# Side-chain changes in a nanobody against a GCN5-like N-acetyltransferase

The target, a GCN5-like N-acetyltransferase from Bacillales: MLKVLKVVTDEQIQDAFNVRTKVFVEEQNVPSELEIDELEAEAAHFVLYNEGLPIGAGRFRVVDNYGKIERICVLKDQRKSGAGVLIMNAIEGYAKSFPLNLLKLNAQISAIPFYEKLGYTVVSSEFLDAGIPHKTMEKHI

The starting nanobody: QLQLVESGGGLVQAGGSMRLSCAASRNIKADWVGWHRQAPGKQRELVAKILFGLTSYADSVKGRFTISRDNTKNTVYLQMNSLKVEDTAVYYCAAVDLRIQQRYWGQGTQVTVSS

This is the structural model for those sequences.
Amino acid sequence: MLKVLKVVTDEQIQDAFNVRTKVFVEEQNVPSELEIDELEAEAAHFVLYNEGLPIGAGRFRVVDNYGKIERICVLKDQRKSGAGVLIMNAIEGYAKSFPLNLLKLNAQISAIPFYEKLGYTVVSSEFLDAGIPHKTMEKHI
Amino acid sequence: QLQLVESGGGLVQAGGSMRLSCAASRNIKADWVGWHRQAPGKQRELVAKILFGLTSYADSVKGRFTISRDNTKNTVYLQMNSLKVEDTAVYYCAAVDLRIQQRYWGQGTQVTVSS
Repeated sequence: MLKVLKVVTDEQIQDAFNVRTKVFVEEQNVPSELEIDELEAEAAHFVLYNEGLPIGAGRFRVVDNYGKIERICVLKDQRKSGAGVLIMNAIEGYAKSFPLNLLKLNAQISAIPFYEKLGYTVVSSEFLDAGIPHKTMEKHI
Repeated sequence: QLQLVESGGGLVQAGGSMRLSCAASRNIKADWVGWHRQAPGKQRELVAKILFGLTSYADSVKGRFTISRDNTKNTVYLQMNSLKVEDTAVYYCAAVDLRIQQRYWGQGTQVTVSS
């Protein structure tokens, strides 16, 4: 059973950051000093469990009048068609508790089709973030 | 709810070493913990941070400062080596409870580096 939780315990924080480290630092070679940033304090954190094992993570923060979705990841051996969607659905559901009409994210180029299926559209040219090509995407809500 | 008490500051000669301590009133193992500093007339800046096993440093202190944690004492340390006059500042410990997005500050400890 796949289950996404908004973090409310120390164990859930540890689980979310372990997944982020495995995906961004270990798999994608993002320097750890860039993966952990000052915005952690501003964000609500999310973790995806498969049968009690943490396999996915993400974070959400309010920026002015829009919601920013960041750090969406699923462990390499757990990348199923439904896992990333579950994380995004949970975060978008949480975002509705705020008076927001816009969601933004910076997608790695390879993930753009995934976000397009969820209703996001590209609104920027390509740029590098931690050495990885990205584009900004938006969804009106 | 969370109290942070810094200690270990004082006067030190340039090139010297000093260790700051930040003692917390509860377990901060899962908290984002940072050392900040504020020199006279300057804005407060983050110099080092730790979350679990992940650490990060400002460019101005990389290779000279080390942040670490002792879970048995609920204490985070800042080891400062090869100190420079420009390291003179009040050093503040900050911790963030990531469960509720609440930041807590210590009162600060003065570090003065003389030439």

The site on the target combined hydrophobic residues (Val8, Ile13, Phe17, Ile36) with acidic ones (Asp10, Glu33, Asp37, Glu38, Glu40). Numbering is sequential along each chain and follows no antibody scheme.

All structures and outcomes here were computed rather than measured. Each step was made from, and compared with, the best design so far, called the reference.

## 1. Tryptophan 32 to leucine

In the binder's CDR1, Trp32 hydrogen-bonded to the backbone of target Asp37 and lay against Glu38 and Glu40. With leucine in its place, the binder was predicted to bind more tightly, and this became the reference.

Leu32 kept only the Glu40 contact, but binder Arg103 gained a salt bridge to target Glu38. Removing the bulky indole may have let those charges meet.

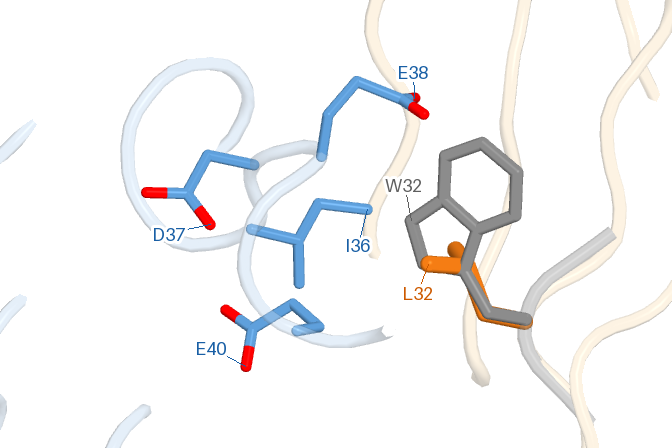
Tryptophan 32 to leucine, with the old side chain gray, the new one orange, and target Ile36, Asp37, Glu38 and Glu40 blue. Here and below, any dashes link polar atoms that lie close in one sampled model; the description keeps to bonds found in a majority of the models.

## 2. Leucine 98 to alanine

Leu98, in the binder's CDR3, rested against target Ile13, Phe17 and Glu40. Predicted binding after the mutation was greatly reduced.

The variant could not be placed reliably on the target. Alanine's lone methyl group probably fell short of the hydrophobic surface that leucine had covered.

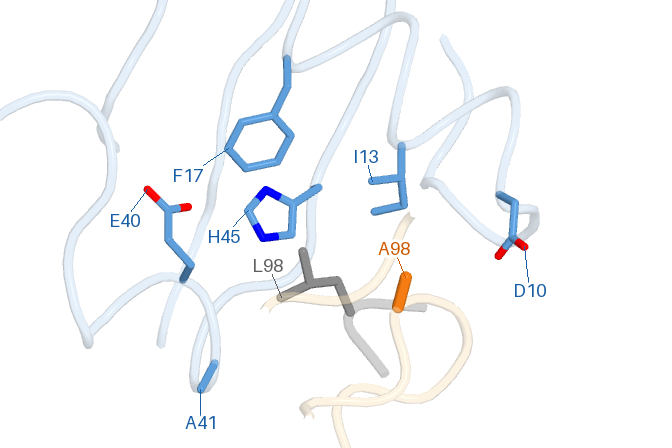
Leucine 98 to alanine, overlaid on the reference pose near target Ile13, Phe17 and Glu40.

## 3. Leucine 98 to asparagine

The same binder leucine, beside target Ile13 and Phe17, was exchanged for a polar residue of similar size. The asparagine form was expected to grip the target far less tightly.

Its binding position was uncertain. Size alone seemed insufficient, perhaps because an amide pays to shed water and finds no hydrogen-bond partners on hydrocarbon side chains.

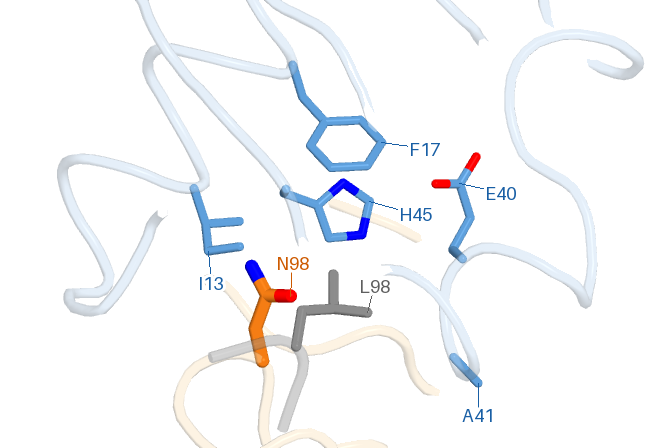
Leucine 98 to asparagine, laid onto the reference pose by target Ile13, Phe17 and Glu40.

## 4. Threonine 55 to isoleucine and glutamine 101 to leucine

Binder Thr55 (CDR2) only grazed target Ser32 and Glu33, while binder Gln101 (CDR3) touched target Ala43 and hydrogen-bonded to its backbone. With both mutations, the binder was predicted to bind far more loosely.

No dependable pose emerged. Leucine's side chain cannot make glutamine's hydrogen bond, a plausible cost, although this step did not separate the two mutations.

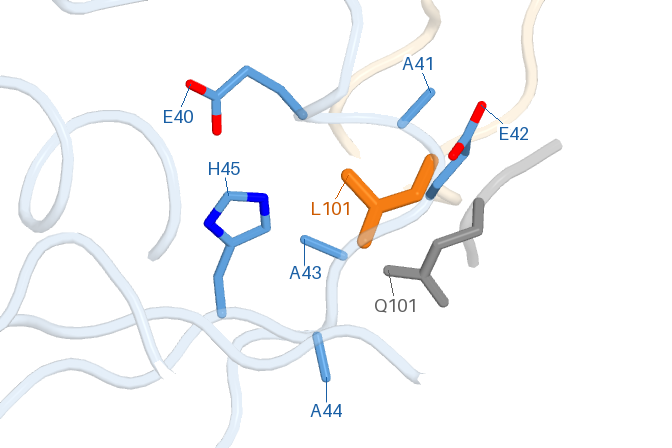
Glutamine 101 to leucine, beside target Ala41, Glu42 and Ala43.

## 5. Leucine 32 to aspartate and leucine 98 to valine

Both binder leucines touched target Glu40, and Leu98 also reached target Ile13 and Phe17. Computed binding after the pair of mutations fell sharply.

The new contacts could not be trusted. Aspartate may have been repelled by the acidic surface, and valine may have been too short to replace leucine. Either could account for the loss.

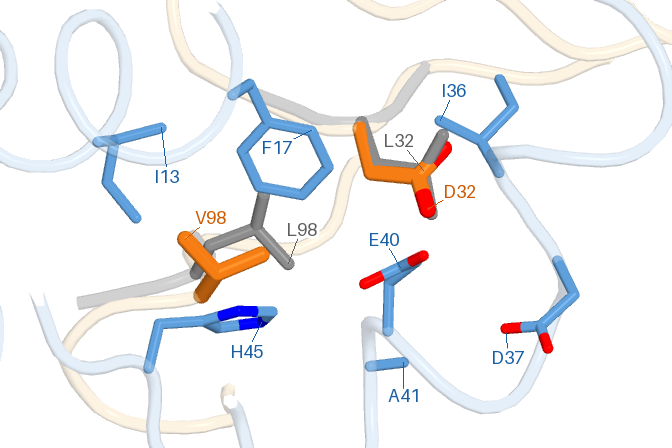
Leucine 32 to aspartate and leucine 98 to valine, overlaid on the reference pose near target Ile13, Phe17, Asp37 and Glu40.

## 6. Leucine 98 to histidine

This mutation put an imidazole ring where binder Leu98 had met target Ile13, Phe17 and Glu40. The histidine form was modelled as holding the target much less tightly.

It had no well-defined placement. A flat, polar ring presumably suited this hydrophobic patch poorly, even with a glutamate nearby as a possible partner.

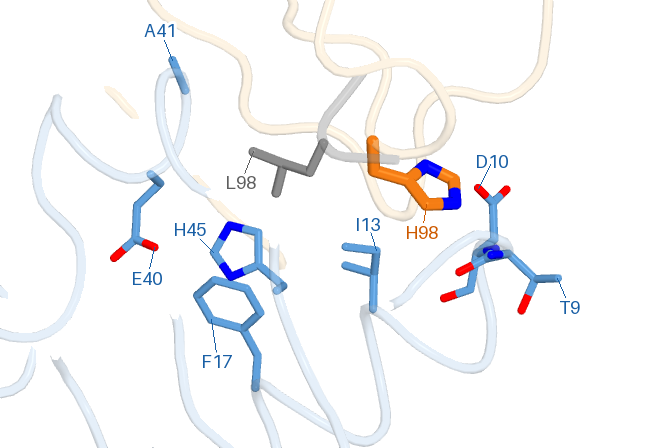
Leucine 98 to histidine, superimposed on the reference pose among target Asp10, Ile13, Phe17 and Glu40.

## 7. Leucine 51 to tryptophan and arginine 99 to leucine

Binder Leu51 (CDR2) sat against target Phe17 and Ile36. Binder Arg99 (CDR3) lay along target Val8 and Thr9 and formed a salt bridge with Asp10. Once both were replaced, the binder was expected to bind much more loosely.

The complex was too uncertain to interpret. Crowding by tryptophan, a poor fit for leucine, or both could have been responsible.

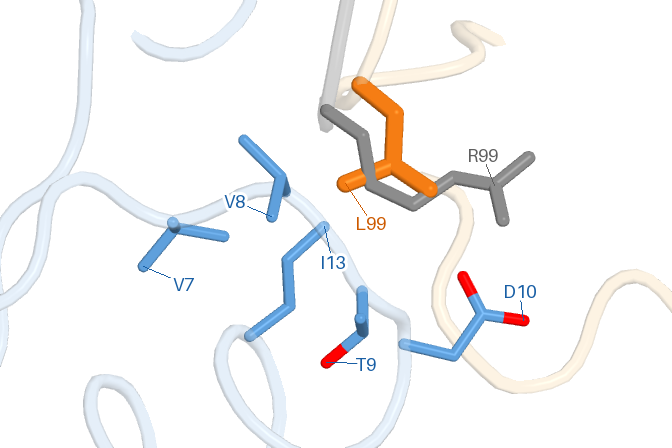
Arginine 99 to leucine, with target Val8, Thr9 and Asp10.

## 8. Phenylalanine 52 to valine and arginine 99 to proline

Binder Phe52 (CDR2) covered target Ile13, Gln14 and Phe17, while binder Arg99 met target Val8, Thr9 and Asp10. Predicted binding after these mutations was about the same, so the reference stayed.

Val52 kept target Gln14 and Phe17, and Pro99 touched target Val8 and Ile13. Binder Lys29 gained contact with target Gln14, while binder Leu32 left target Glu40. Binder Gln101 gained a hydrogen bond to the backbone of target Glu42 but stopped packing against Ala43. Gains and losses may have cancelled, and the arginine's salt bridge appeared dispensable in this combination.

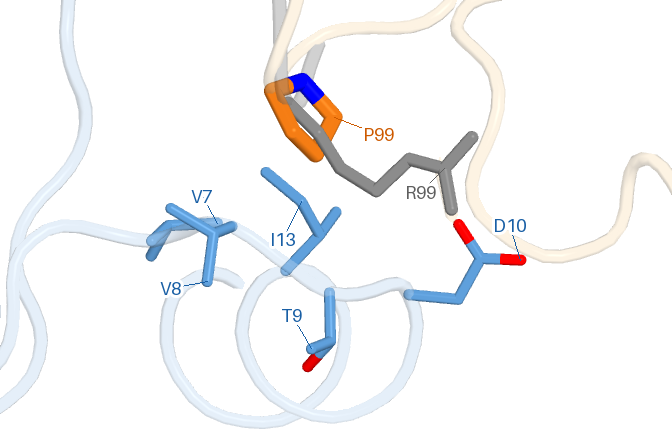
Arginine 99 to proline, with target Val8, Asp10 and Ile13.

## 9. Alanine 30 to glycine and leucine 98 to proline

Binder Ala30 (CDR1) touched target Asp10 and Ile13, adjoining the patch under binder Leu98. The doubly mutated form was predicted to grip far less tightly.

No reliable arrangement was found. Losing Leu98 had already proved costly by itself. Proline may also have distorted CDR3, and glycine may have loosened CDR1.

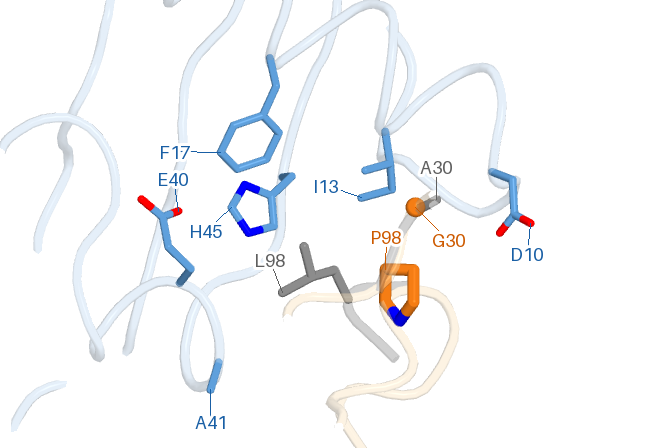
Alanine 30 to glycine and leucine 98 to proline, laid onto the reference pose near target Asp10, Ile13 and Phe17.

## 10. Lysine 49 to tryptophan and threonine 55 to lysine

Binder Lys49 (CDR2) leaned on target Ile36 and Asp37 and paired with the charge of Glu38, while binder Thr55 sat at the rim. With both mutations adopted, the binder was computed to bind about as before, and neither was carried forward.

Trp49 touched only target Ile36, Lys55 made no lasting contact, and binder Ser56 lost its hydrogen bond to target Glu33. Hydrophobic burial of the indole may have offset the lost polar interactions.

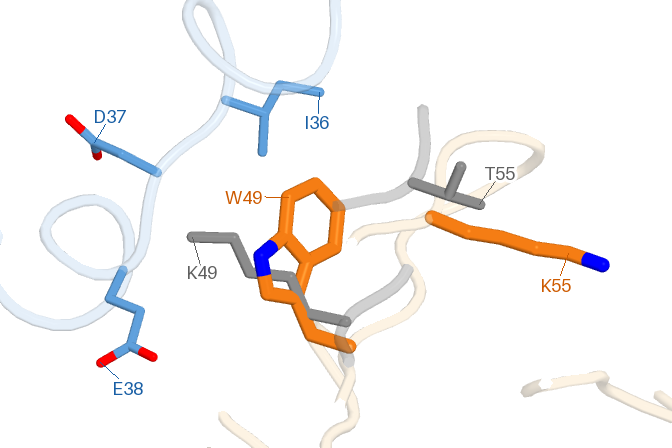
Lysine 49 to tryptophan and threonine 55 to lysine, with target Ile36, Asp37 and Glu38.

## 11. Serine 56 to asparagine and arginine 99 to tyrosine

Binder Ser56 (CDR2) touched target Glu33 and hydrogen-bonded to its backbone, and binder Arg99 paired with target Asp10. Modelled binding after the two mutations was reduced.

Without a trustworthy pose, the cause remained open. Asparagine may have missed serine's hydrogen-bond geometry, or the tyrosine ring may have fitted badly against the target's loop.

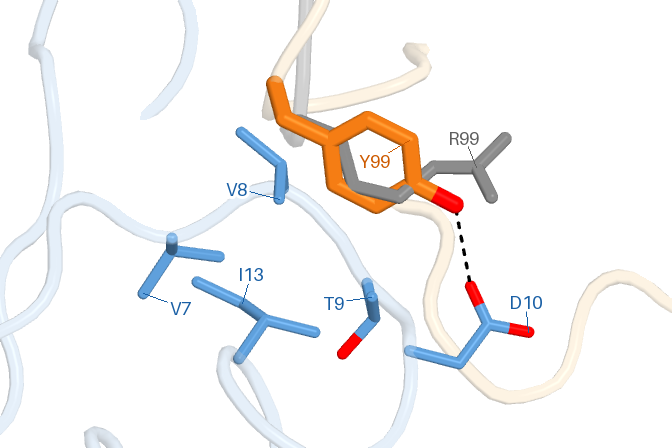
Arginine 99 to tyrosine, near target Val8, Thr9 and Asp10.

## 12. Leucine 51 to tryptophan

Binder Leu51, which contacted target Phe17 and Ile36, was now mutated alone. The tryptophan form was expected to grip less tightly.

Trp51 kept both partners and added target Ile13, Arg20 and Glu40, while binder Leu54 reached Phe17. However, binder Lys49 lost target Asp37, and binder Ser56 lost its hydrogen bond to target Glu33. The larger ring probably made its extra contacts at the expense of how CDR2 sat. The drop was smaller than in step 7, suggesting that leucine at binder position 99 had added a cost there.

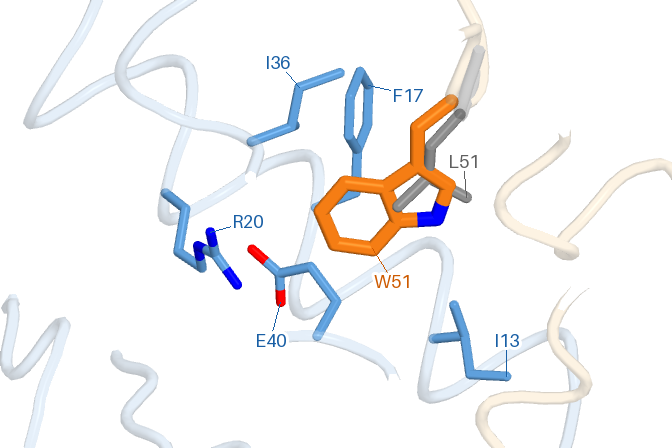
Leucine 51 to tryptophan, among target Ile13, Phe17, Arg20, Ile36 and Glu40.

## 13. Leucine 98 to threonine and arginine 99 to leucine

Between them, these neighbours in the binder's CDR3 contacted target Val8, Thr9, Asp10, Ile13, Phe17 and Glu40. Once both were changed, the binder was predicted to bind far more loosely.

Its orientation on the target was unresolved. Threonine is shorter and more polar than leucine, so it likely shared the faults of earlier replacements at 98, though the second mutation may have contributed.

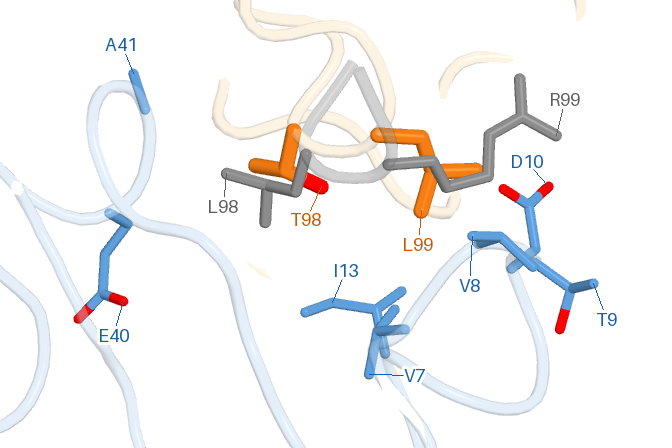
Leucine 98 to threonine and arginine 99 to leucine, with target Val8, Asp10, Ile13 and Glu40.

## 14. Leucine 54 to phenylalanine and leucine 98 to proline

Binder Leu54 (CDR2) touched target Ile36, and binder Leu98 covered target Ile13, Phe17 and Glu40. Computed binding after these mutations dropped steeply.

No convincing complex resulted. The loss of Leu98 could have been enough, so the step said little about phenylalanine at 54.

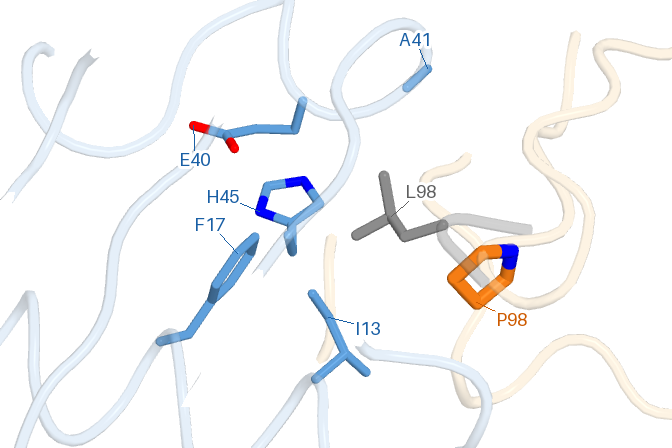
Leucine 98 to proline, beside target Ile13, Phe17 and Glu40.

## 15. Threonine 55 to isoleucine and arginine 99 to threonine

Binder Thr55 brushed target Ser32 and Glu33, and binder Arg99 lay on target Val8 and Thr9 while pairing with Asp10. This form was predicted to grip far more tightly, and it became the reference.

Thr99 kept the Val8 and Thr9 contacts without the salt bridge, and Ile55 only skimmed target Ser32, Glu33 and Ile36. Binder Lys62 gained a salt bridge to target Glu33, while binder Asp97 came near the like-charged target Asp10.

These contacts did not readily explain so large a gain, and neither mutation was isolated. A compact residue at 99 may have let the binder settle better. Since Ile55 was tolerated here, losing Gln101 became the likelier problem in step 4.

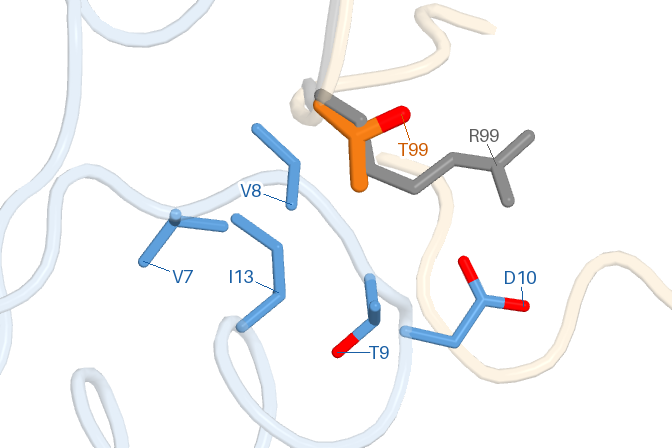
Arginine 99 to threonine, with target Val8, Thr9 and Asp10.

## 16. Lysine 29 to serine and valine 96 to alanine

Binder Lys29 (CDR1) made only glancing contact with target Gln14, and binder Val96 (CDR3) rested on target Ala41. With both mutations in place, the binder was expected to bind more tightly, and both were kept.

Ser29 had no persistent partner, and Ala96 hardly reached Ala41, which binder Leu98 now contacted. Trimming the valine may have made room for that leucine, although the two mutations were not tested separately.

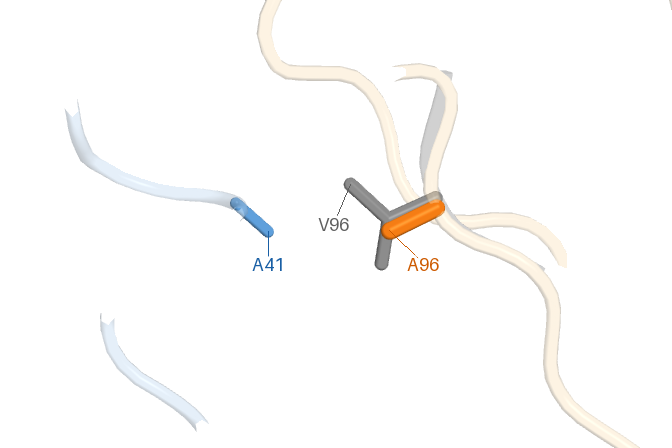
Valine 96 to alanine, next to target Ala41.

## What this target wants from a binder

The best design came from step 16 and was predicted to bind far more tightly than the start. It carried five mutations: lysine 29 to serine, tryptophan 32 to leucine, threonine 55 to isoleucine, valine 96 to alanine and arginine 99 to threonine.

Its sequence: QLQLVESGGGLVQAGGSMRLSCAASRNISADLVGWHRQAPGKQRELVAKILFGLISYADSVKGRFTISRDNTKNTVYLQMNSLKVEDTAVYYCAAADLTIQQRYWGQGTQVTVSS

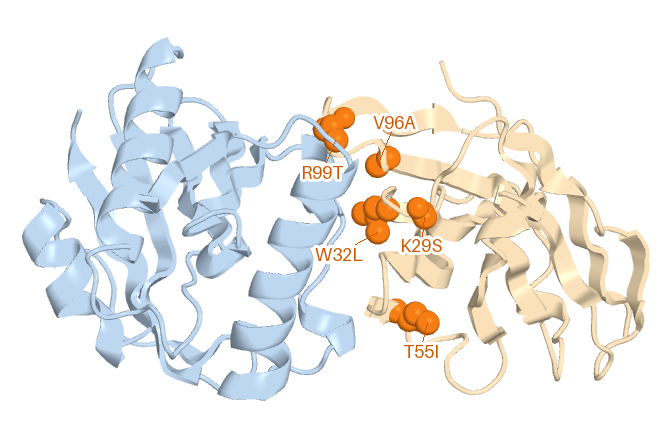
The whole final complex, with the target pale blue, the binder pale orange and side chains that differ from the start as orange spheres.

Above all, the predictions favored leucine at binder position 98, against target Ile13, Phe17, Glu40 and Ala41. Every variant that replaced it fared far worse. Binder Leu51, Phe52 and Leu54 extended that hydrophobic cover across target Phe17 and Ile36, and leucine was preferred over tryptophan at both 32 and 51.

Around this core, the favored design offered positive charges, binder Lys49 and Arg103, to target Glu38, although the lysine was replaceable in one pairing. Binder Ser56 and Gln101 hydrogen-bonded to the target backbone at Glu33 and Ala43, respectively. Paired mutations also supported isoleucine at binder position 55 and compact residues at 29, 96 and 99.

The predictions argued against shorter or polar residues at 98 and against tryptophan's bulk at 32 or 51. With less certainty, they also disfavored an acid at 32, leucine or tyrosine at 99, and replacing the hydrogen-bonding side chains at 56 and 101.